Designing a minibinder against cytochrome c

The target is cytochrome c from Nevskiaceae, possibly a single domain of it: MKKIFAIPGLAALGWLSLGWAASEFDMDLMQTVEDTAKDLVSNLSLADGPAAKANIADLDAMLAQVEDHYAQKGDAADAAAIAHDGRSLLGDIGRFVEAGDFDAANAKNSEFSKTCKSCHKVYKKS

The starting design is a 91-residue helical minibinder: SLEEMREEVEEYIEEEFENDDERFEKLEELLKKISQFVDSGAVKNPENRQRIRELAARIRRILFDIINYPENLEEKYEEINELLREIRALL

The two are predicted to dock like this:
């Protein structure tokens, strides 16, 4: 039986489950951001440009999701701004990596690590 | 010089810091100096250069944890100091 089955009550329950999945996705996303940020620390310290670029791209994509999520909540503008600032710092790190200036990249990544802390404090509160 | 770099590492390990911010900032300065010193070619053995870079990377991962989870700091800095002693031994 190939039937398009629409159950309004199940759709409502599905929305509640999607709400939980979205919230749980945000928790898993933040853990992945932290793990990727630690990998970036290591790869910049080892001057591994290609690995660092991969970490930066992954982090930027994930922080774009974080920024959009909190911008849509309407009462989390601080978290959205922190995510936005983190993406700006990743851009700076990427330019230093492209230039082969790993001393500057490492220094900028310390600023980025502090952004992770700031976001963690706001996210955990909510 | 190698001897000056060894002395700077030892000075950090033995220093009594006034606060955790100073301890953190002076470590970041030391790691930058170590990186520049290794990159200058002053450490002749390429295996030692690579091992020093690996040890410095481990220290920077601990610094990331200090930023995000600022508990058990003395234990974390003791681990850092052990890694710095390994770096000094390669200088």
């Amino acid at each position: 039986m190939k039937k398009i089955f629409a159950i309004p009550g199940l759709a409502a329950l599905g929305w509640l489950s999607l709400g939980w999945a979205a919230s749980e996705f945000d928790m898993d996303l933040m853990q992945t951001v932290e793990d990727t940020a630690k990998d970036l620390v290591s790869n910049l310290s080892l001057a591994d440009g290609p690995a660092a670029k991969a970490n930066i791209a992954d982090l930027d994509a994930m922080l774009a999701q974080v920024e959009d999520h909190y911008a849509q909540k309407g009462d989390a503008a601080d978290a959205a701004a922190i995510a936005h600032d983190g993406r700006s710092l990743l851009g700076d790190i990427g330019r230093f990596v492209e230039a082969g200036d790993f001393d500057a990249a490492n220094a900028k990544n310390s600023e980025f690590s502090k952004t992770c802390k700031s976001c963690h404090k706001v996210y955990k509160k909510s | 010089s190698l001897e000056e770099m060894r002395e700077e590492v030892e000075e950090y390990i033995e220093e009594e810091f006034e606060n955790d911010d100073e301890r953190f900032e002076k470590l970041e300065e030391l790691l930058k100096k170590i990186s520049q010193f290794v990159d200058s070619g002053a450490v002749k053995n390429p295996e030692n250069r690579q091992r020093i870079r690996e040890l410095a990377a481990r220290i920077r991962r601990i610094l990331f944890d200090i930023i995000n989870y600022p508990e058990n700091l003395e234990e974390k800095y003791e681990e850092i100091n052990e890694l710095l002693r390994e770096i000094r031994a390669l200088l």

The binder rests mainly on its third helix, where Phe64 packs against target Ala37, Lys38, Val41 and Ser113, flanked by binder Arg61 and Ile67. Its second helix adds hydrogen bonds to target Asp103 and Ser110. All structures and binding effects here are computed predictions, not bench measurements.

Each variant is built on the incumbent, the best design so far, and its changes are carried forward only if it wins.

Q: Any predicted binding penalty from Glu28Asp/Ala57Leu?

A: Yes, a large one. Binder Glu28 hydrogen-bonds to target Ser110, and binder Ala57 nestles against target Leu46. The variant has no reliable placement; aspartate may fall short, or leucine may crowd its neighbour.

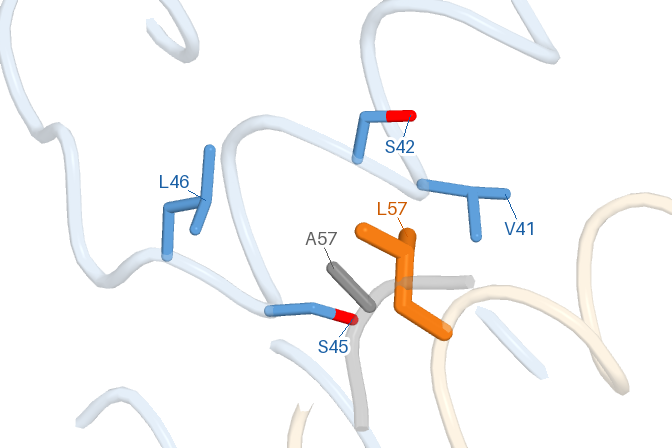
Ala57Leu near target Ser45 and Leu46, with the old side chain gray, the new one orange and target residues blue. Here and below, any dashes link polar atoms that lie close in one sampled model; the discussion ignores those that don't recur across predictions.

Q: Does Arg53Tyr/Arg61Ser make a better or a worse binder in the model?

A: A far worse one, with an uncertain position. Binder Arg53 only grazes target Leu46, but Arg61 forms a salt bridge with target Asp39 and hydrogen bonds to Ser42 and the Lys38 backbone. Serine is probably too short to replace that network.

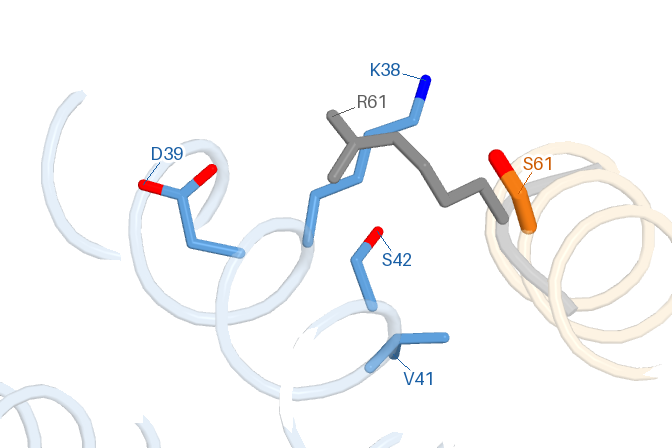
Arg61Ser beside target Lys38, Asp39 and Ser42.

Q: Could you tell me whether Gln36Arg/Phe64Tyr improves predicted affinity?

A: No, it drops, and the binding arrangement is unclear. Binder Gln36 hydrogen-bonds to target Asp103, which arginine could in principle also do. Tyrosine's hydroxyl may fit poorly in the largely nonpolar site around binder Phe64.

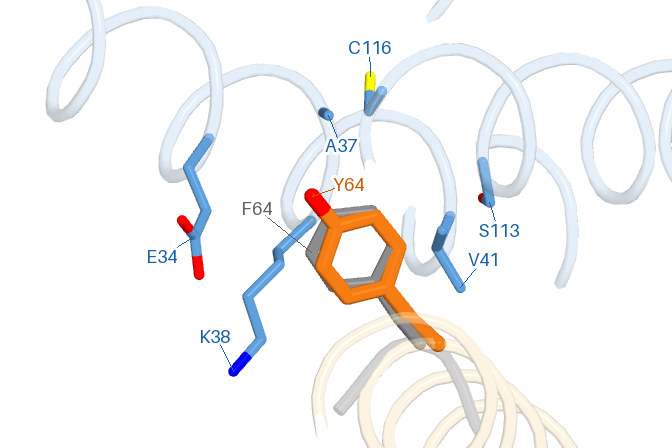
Phe64Tyr among target Ala37, Lys38, Val41 and Ser113.

Q: If Glu54Tyr/Phe64Leu/Ile67Gln were made, would modelled binding suffer?

A: Yes, badly, and no dependable complex emerges. Binder Glu54 hardly reaches target Leu46, whereas Ile67 packs against target Ser113, Lys114 and Lys117. Making it polar while removing the Phe64 ring plausibly weakens the central packing.

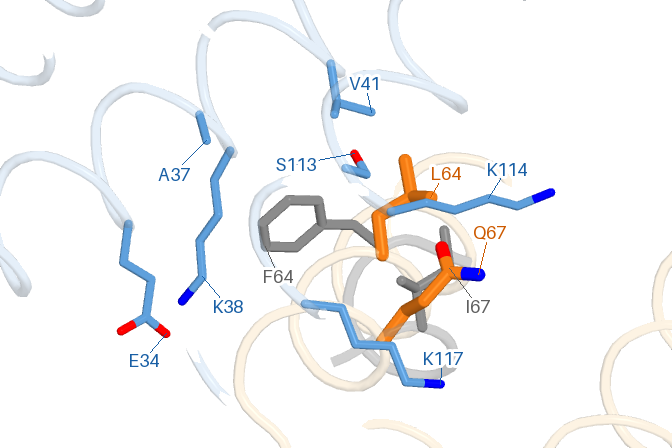
Phe64Leu/Ile67Gln facing target Ala37, Val41, Ser113 and Lys117.

Q: Is Asp65Leu/Asn68Arg predicted to outperform the incumbent?

A: No, it underperforms by far and cannot be placed with confidence. Leucine cannot keep binder Asp65's salt bridge to target Lys38. Binder Asn68 hydrogen-bonds to the target Lys117 backbone, and arginine may be repelled by that lysine.

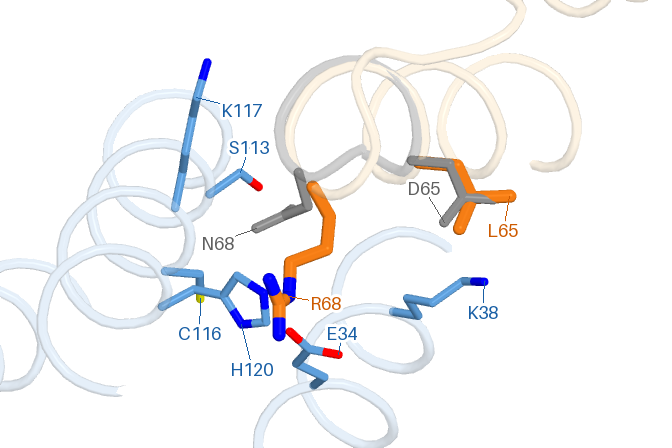
Asp65Leu/Asn68Arg laid onto the earlier design's pose, near target Lys38, Lys117 and His120.

Q: Does Phe37Val/Arg60Lys/Leu73Ala give better predicted affinity than the incumbent has?

A: No, poorer, with the docking unresolved. Binder Arg60 lies against target Asn106, and lysine lacks its broad, flat tip. Binder Phe37 and Leu73 make no lasting target contact, but shrinking them might loosen the fold.

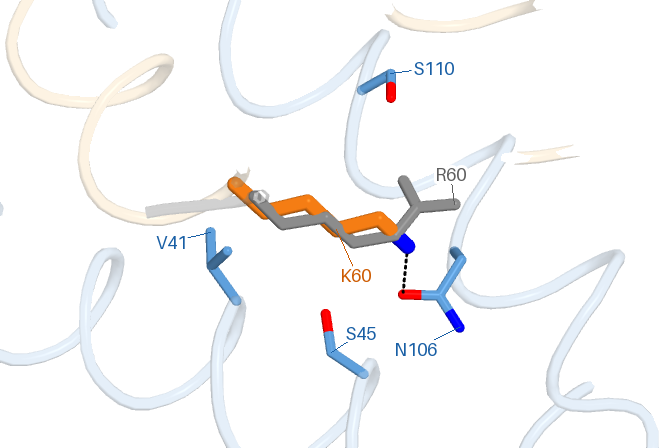
Arg60Lys near target Ser45 and Asn106.

Q: Any computed binding penalty from Glu28Met/Arg61Ser?

A: Yes, a heavy one, and the binder's position is in doubt. Methionine gives up the hydrogen bond to target Ser110, and serine again removes the arginine that pairs with target Asp39. Either loss could be responsible.

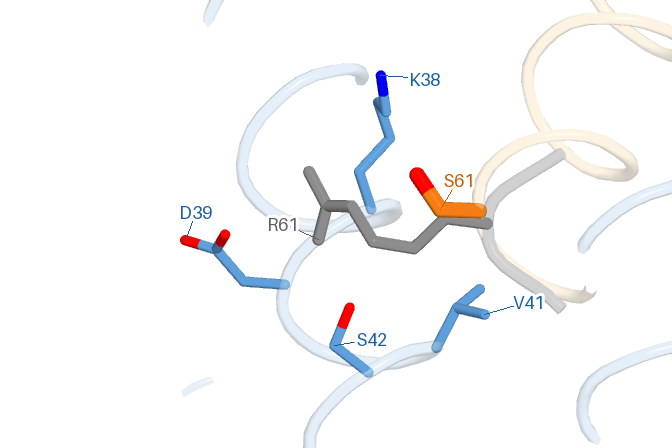
Arg61Ser facing target Asp39, Val41 and Ser42.

Q: Is the binder predicted to be better or worse with Gln36Asn/Tyr69Leu?

A: Worse, and without a settled placement. Binder Tyr69 both packs against and hydrogen-bonds to target Glu34, while leucine can only pack. The shorter asparagine may also miss target Asp103.

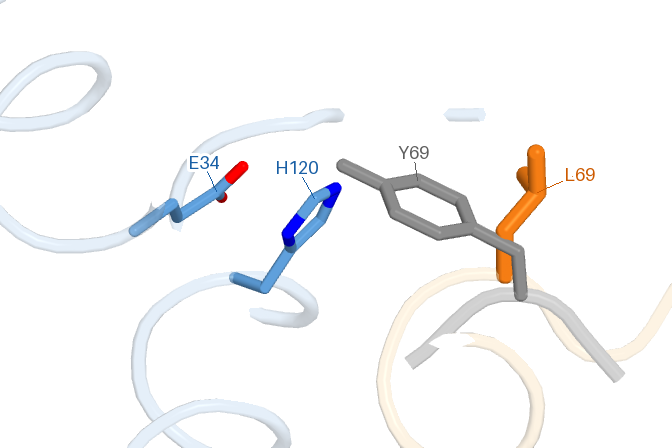
Tyr69Leu near target Glu34 and His120.

Q: Could you tell me whether Glu25Asp/Asp39Asn/Asn68Met improves modelled affinity?

A: Yes, greatly, and this becomes the incumbent. Binder Met68 trades a backbone hydrogen bond for packing against target Glu34, Cys116, Lys117 and His120, a job suited to its long, flexible, nonpolar chain. Binder Asn39 removes a negative charge near target Asp103, while position 25 makes no stable contact before or after. Better packing and less repulsion could both contribute.

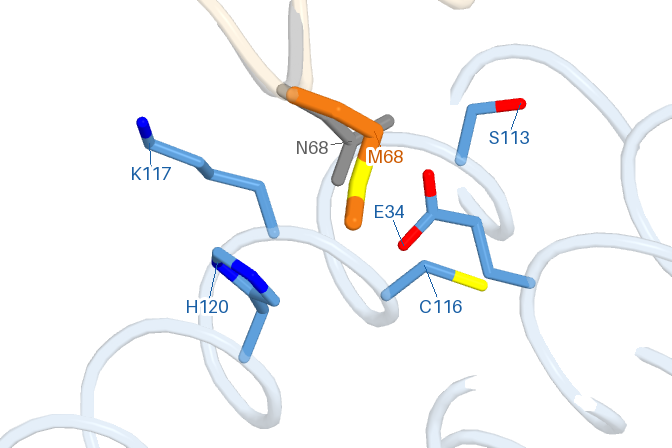
Asn68Met among target Glu34, Cys116, Lys117 and His120.

Q: If Arg61Asp/Met68Gln were made, would predicted binding suffer?

A: Yes, severely, leaving no trustworthy arrangement. Aspartate would face target Asp39 with a like charge in place of a salt bridge. Glutamine is about methionine's length but polar, so it may suit the patch by target Cys116 less well.

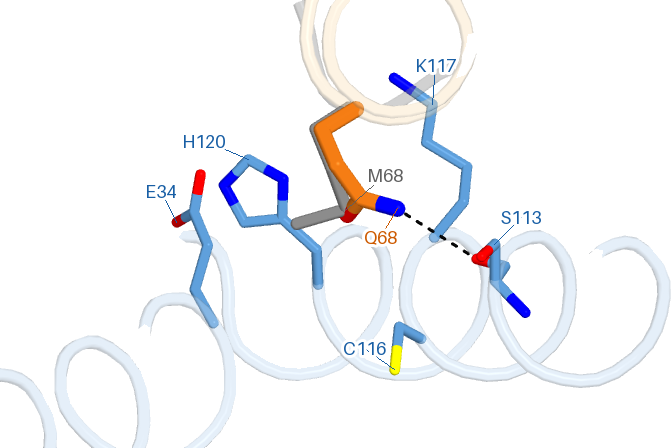
Met68Gln near target Cys116, Lys117 and His120.

Q: Does Ala57Tyr/Phe64Met outperform the incumbent in the model?

A: No, it falls far behind, and its placement is unreliable. Tyrosine may be too bulky beside target Leu46, as leucine may have been. Methionine lacks the flat ring that binder Phe64 sets between target Ala37, Val41 and Ser113.

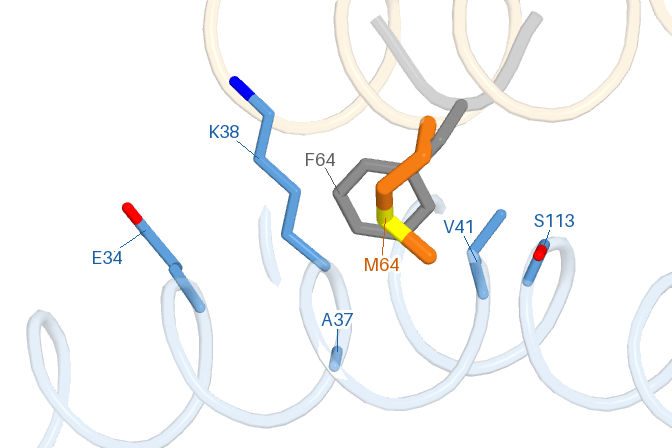
Phe64Met facing target Ala37, Val41 and Ser113.

Q: Does Glu28Arg/Ile67Thr give better computed affinity?

A: No, much poorer. Binder Arg28 loses the hydrogen bond to target Ser110 and puts a positive charge near target Lys114. Binder Thr67 packs against target Lys117, with a backbone hydrogen bond, but no longer covers Ser113 or Lys114. Binder Asp65's salt bridge also disappears. Repulsion and thinner packing are both plausible causes.

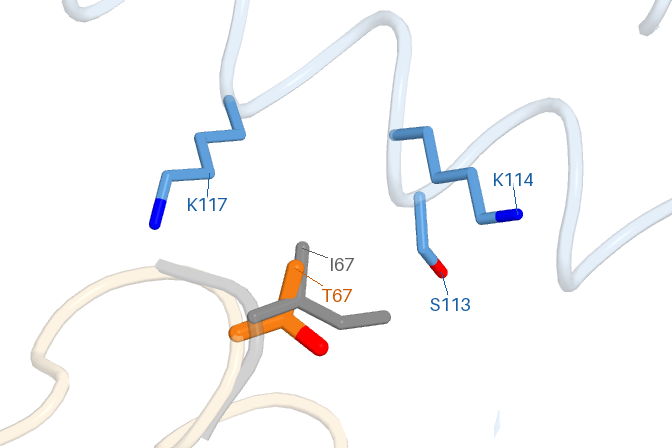
Ile67Thr beside target Ser113, Lys114 and Lys117.

Q: Any predicted binding penalty from Arg60Lys/Phe64Leu/Tyr69Glu?

A: Yes, a steep one. Binder position 60 shifts from target Asn106 to Val41, Leu64 reaches only target Ala37 and Lys38, and Glu69 confronts target Glu34 with a like charge. Elsewhere, contacts with target Ser110 and Leu46 vanish. New salt bridges to target Lys114 and Lys117 apparently cannot compensate.

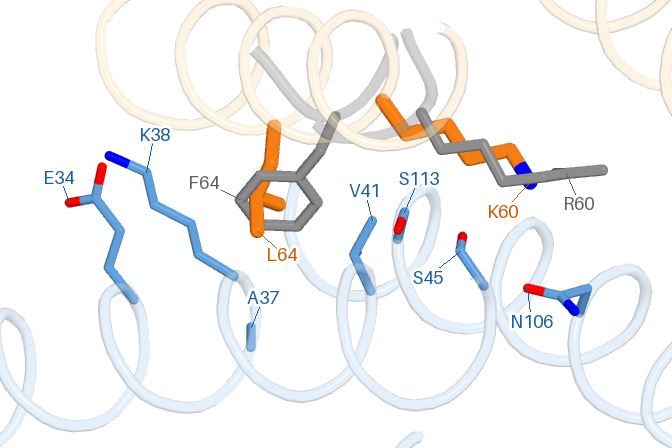
Phe64Leu/Arg60Lys near target Ala37, Lys38, Val41 and Asn106.

Q: Does Glu29Arg/Tyr69Pro make a better or a worse binder in the model?

A: A much worse one, with no convincing docking. Binder Glu29 has no persistent target contact. Proline cannot reproduce tyrosine's hydrogen bond to target Glu34 and may distort the binder's loop.

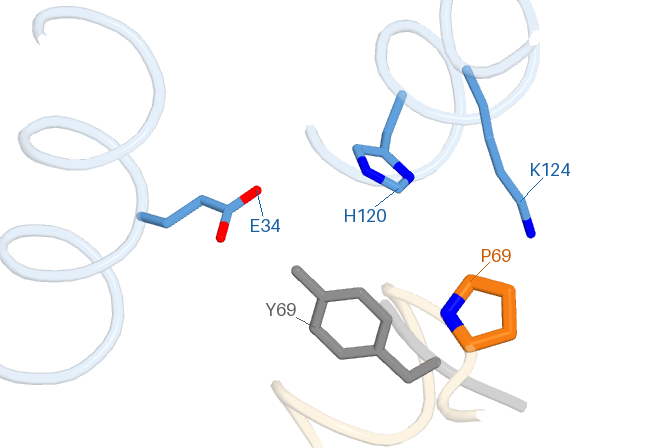
Tyr69Pro near target Glu34, His120 and Lys124.

Q: Could you tell me whether Gln36Glu/Glu54Met improves predicted affinity?

A: No, it drops. Binder Gln36 only brushes target Asp103 in this incumbent, and glutamate brings a probably unfavorable negative charge there. Binder position 54 still just skims target Leu46, although Phe64 gains contact with target Cys116.

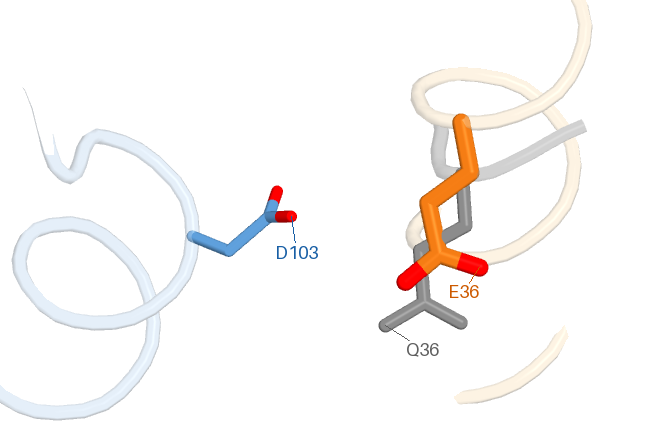
Gln36Glu beside target Asp103.

Q: If Phe24Ile/Lys33Arg/Glu71Asp were made, would computed binding suffer?

A: Yes, it would. Binder position 24 loses its faint contact with target Ser110 and Lys114, while positions 33 and 71 remain without regular partners. Target Lys114 loses packing from binder Ile67 but gains a salt bridge with binder Asp25. These mixed shifts offer no clear explanation.

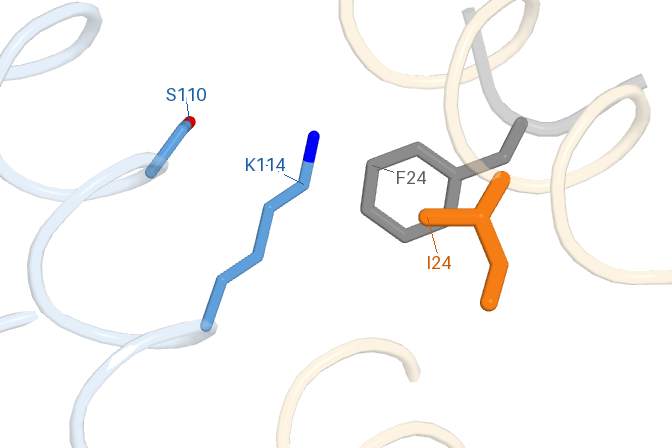
Phe24Ile near target Ser110 and Lys114.

Q: Is Gln36Ile/Arg61Tyr predicted to outperform the incumbent?

A: No, it trails by a wide margin. Binder Ile36, like the glutamine, scarcely meets target Asp103. Binder Tyr61 still packs against target Lys38 but lacks arginine's salt bridge and hydrogen bonds, and binder Asp65's salt bridge goes too. Bulk alone seems insufficient here.

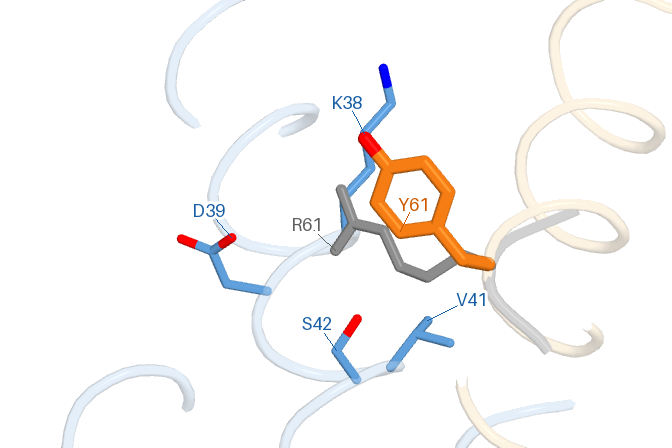
Arg61Tyr beside target Lys38, Asp39 and Ser42.

Q: Does Met5Ile/Ala56Ile give better predicted affinity than the incumbent has?

A: Yes, better, and both changes are kept. Binder position 5 stays off the interface, while Ile56 newly grazes target Ser45. Binder Arg60 gains hydrogen bonds to target Ser45 and Asn106, though binder Ser35 loses one to target Asp103 and Ile67 leaves target Lys114. The benefit may be indirect, through better positioning of Arg60.

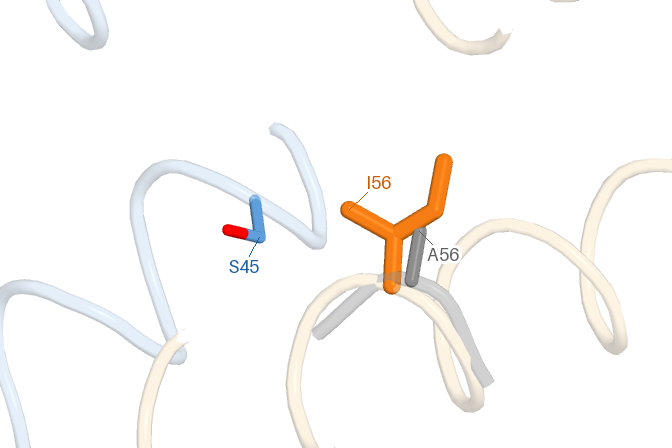
Ala56Ile beside target Ser45.

Q: Any modelled binding penalty from Val9Ile/Phe37Ala/Tyr77Phe?

A: Yes, a large one. None of these binder positions holds a target contact before or after, yet binder Arg60 loses its hydrogen bond to target Asn106. Altered packing within the binder might be the cause; the contacts alone leave the size of the loss unexplained.

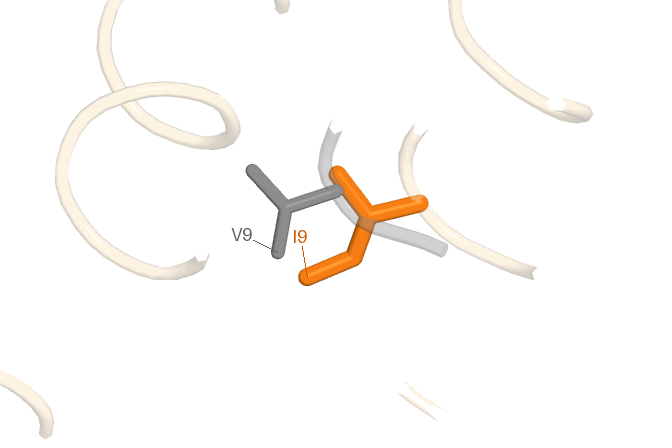
Val9Ile, with no target residue close enough to be drawn.

The best design overall carries Met5Ile/Glu25Asp/Asp39Asn/Ala56Ile/Asn68Met. It is predicted to bind far better than the start, with a confidently modelled interface: SLEEIREEVEEYIEEEFENDDERFDKLEELLKKISQFVNSGAVKNPENRQRIRELIARIRRILFDIIMYPENLEEKYEEINELLREIRALL

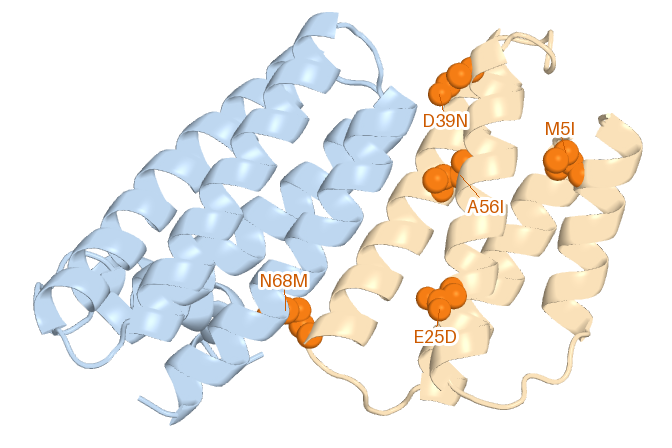
The final complex, target pale blue and binder pale orange, with side chains that differ from the start as orange spheres.

What does this target want? Every variant combines changes, so preferences at single positions are inferences. The predictions favor a nonpolar centre on the binder's third helix: phenylalanine at 64 against target Ala37, Val41 and Ser113, isoleucine at 67 against target Ser113 and Lys117, and methionine at 68 reaching target Cys116 and His120.

Around it they favor matched polar partners: binder Arg61 for target Asp39 and Ser42, Arg60 for target Ser45 and Asn106, Asp65 for target Lys38, Tyr69 for target Glu34, and Glu28 for target Ser110. Binder position 57 appears to need a small side chain beside target Leu46, while 56 accommodates isoleucine.

The predictions argue against acidic side chains facing target Glu34, Asp39 or Asp103, and basic ones facing target Lys114 or Lys117. They also discourage polar replacements in the centre, and shrinking binder Phe37, even though it makes no lasting contact with the target.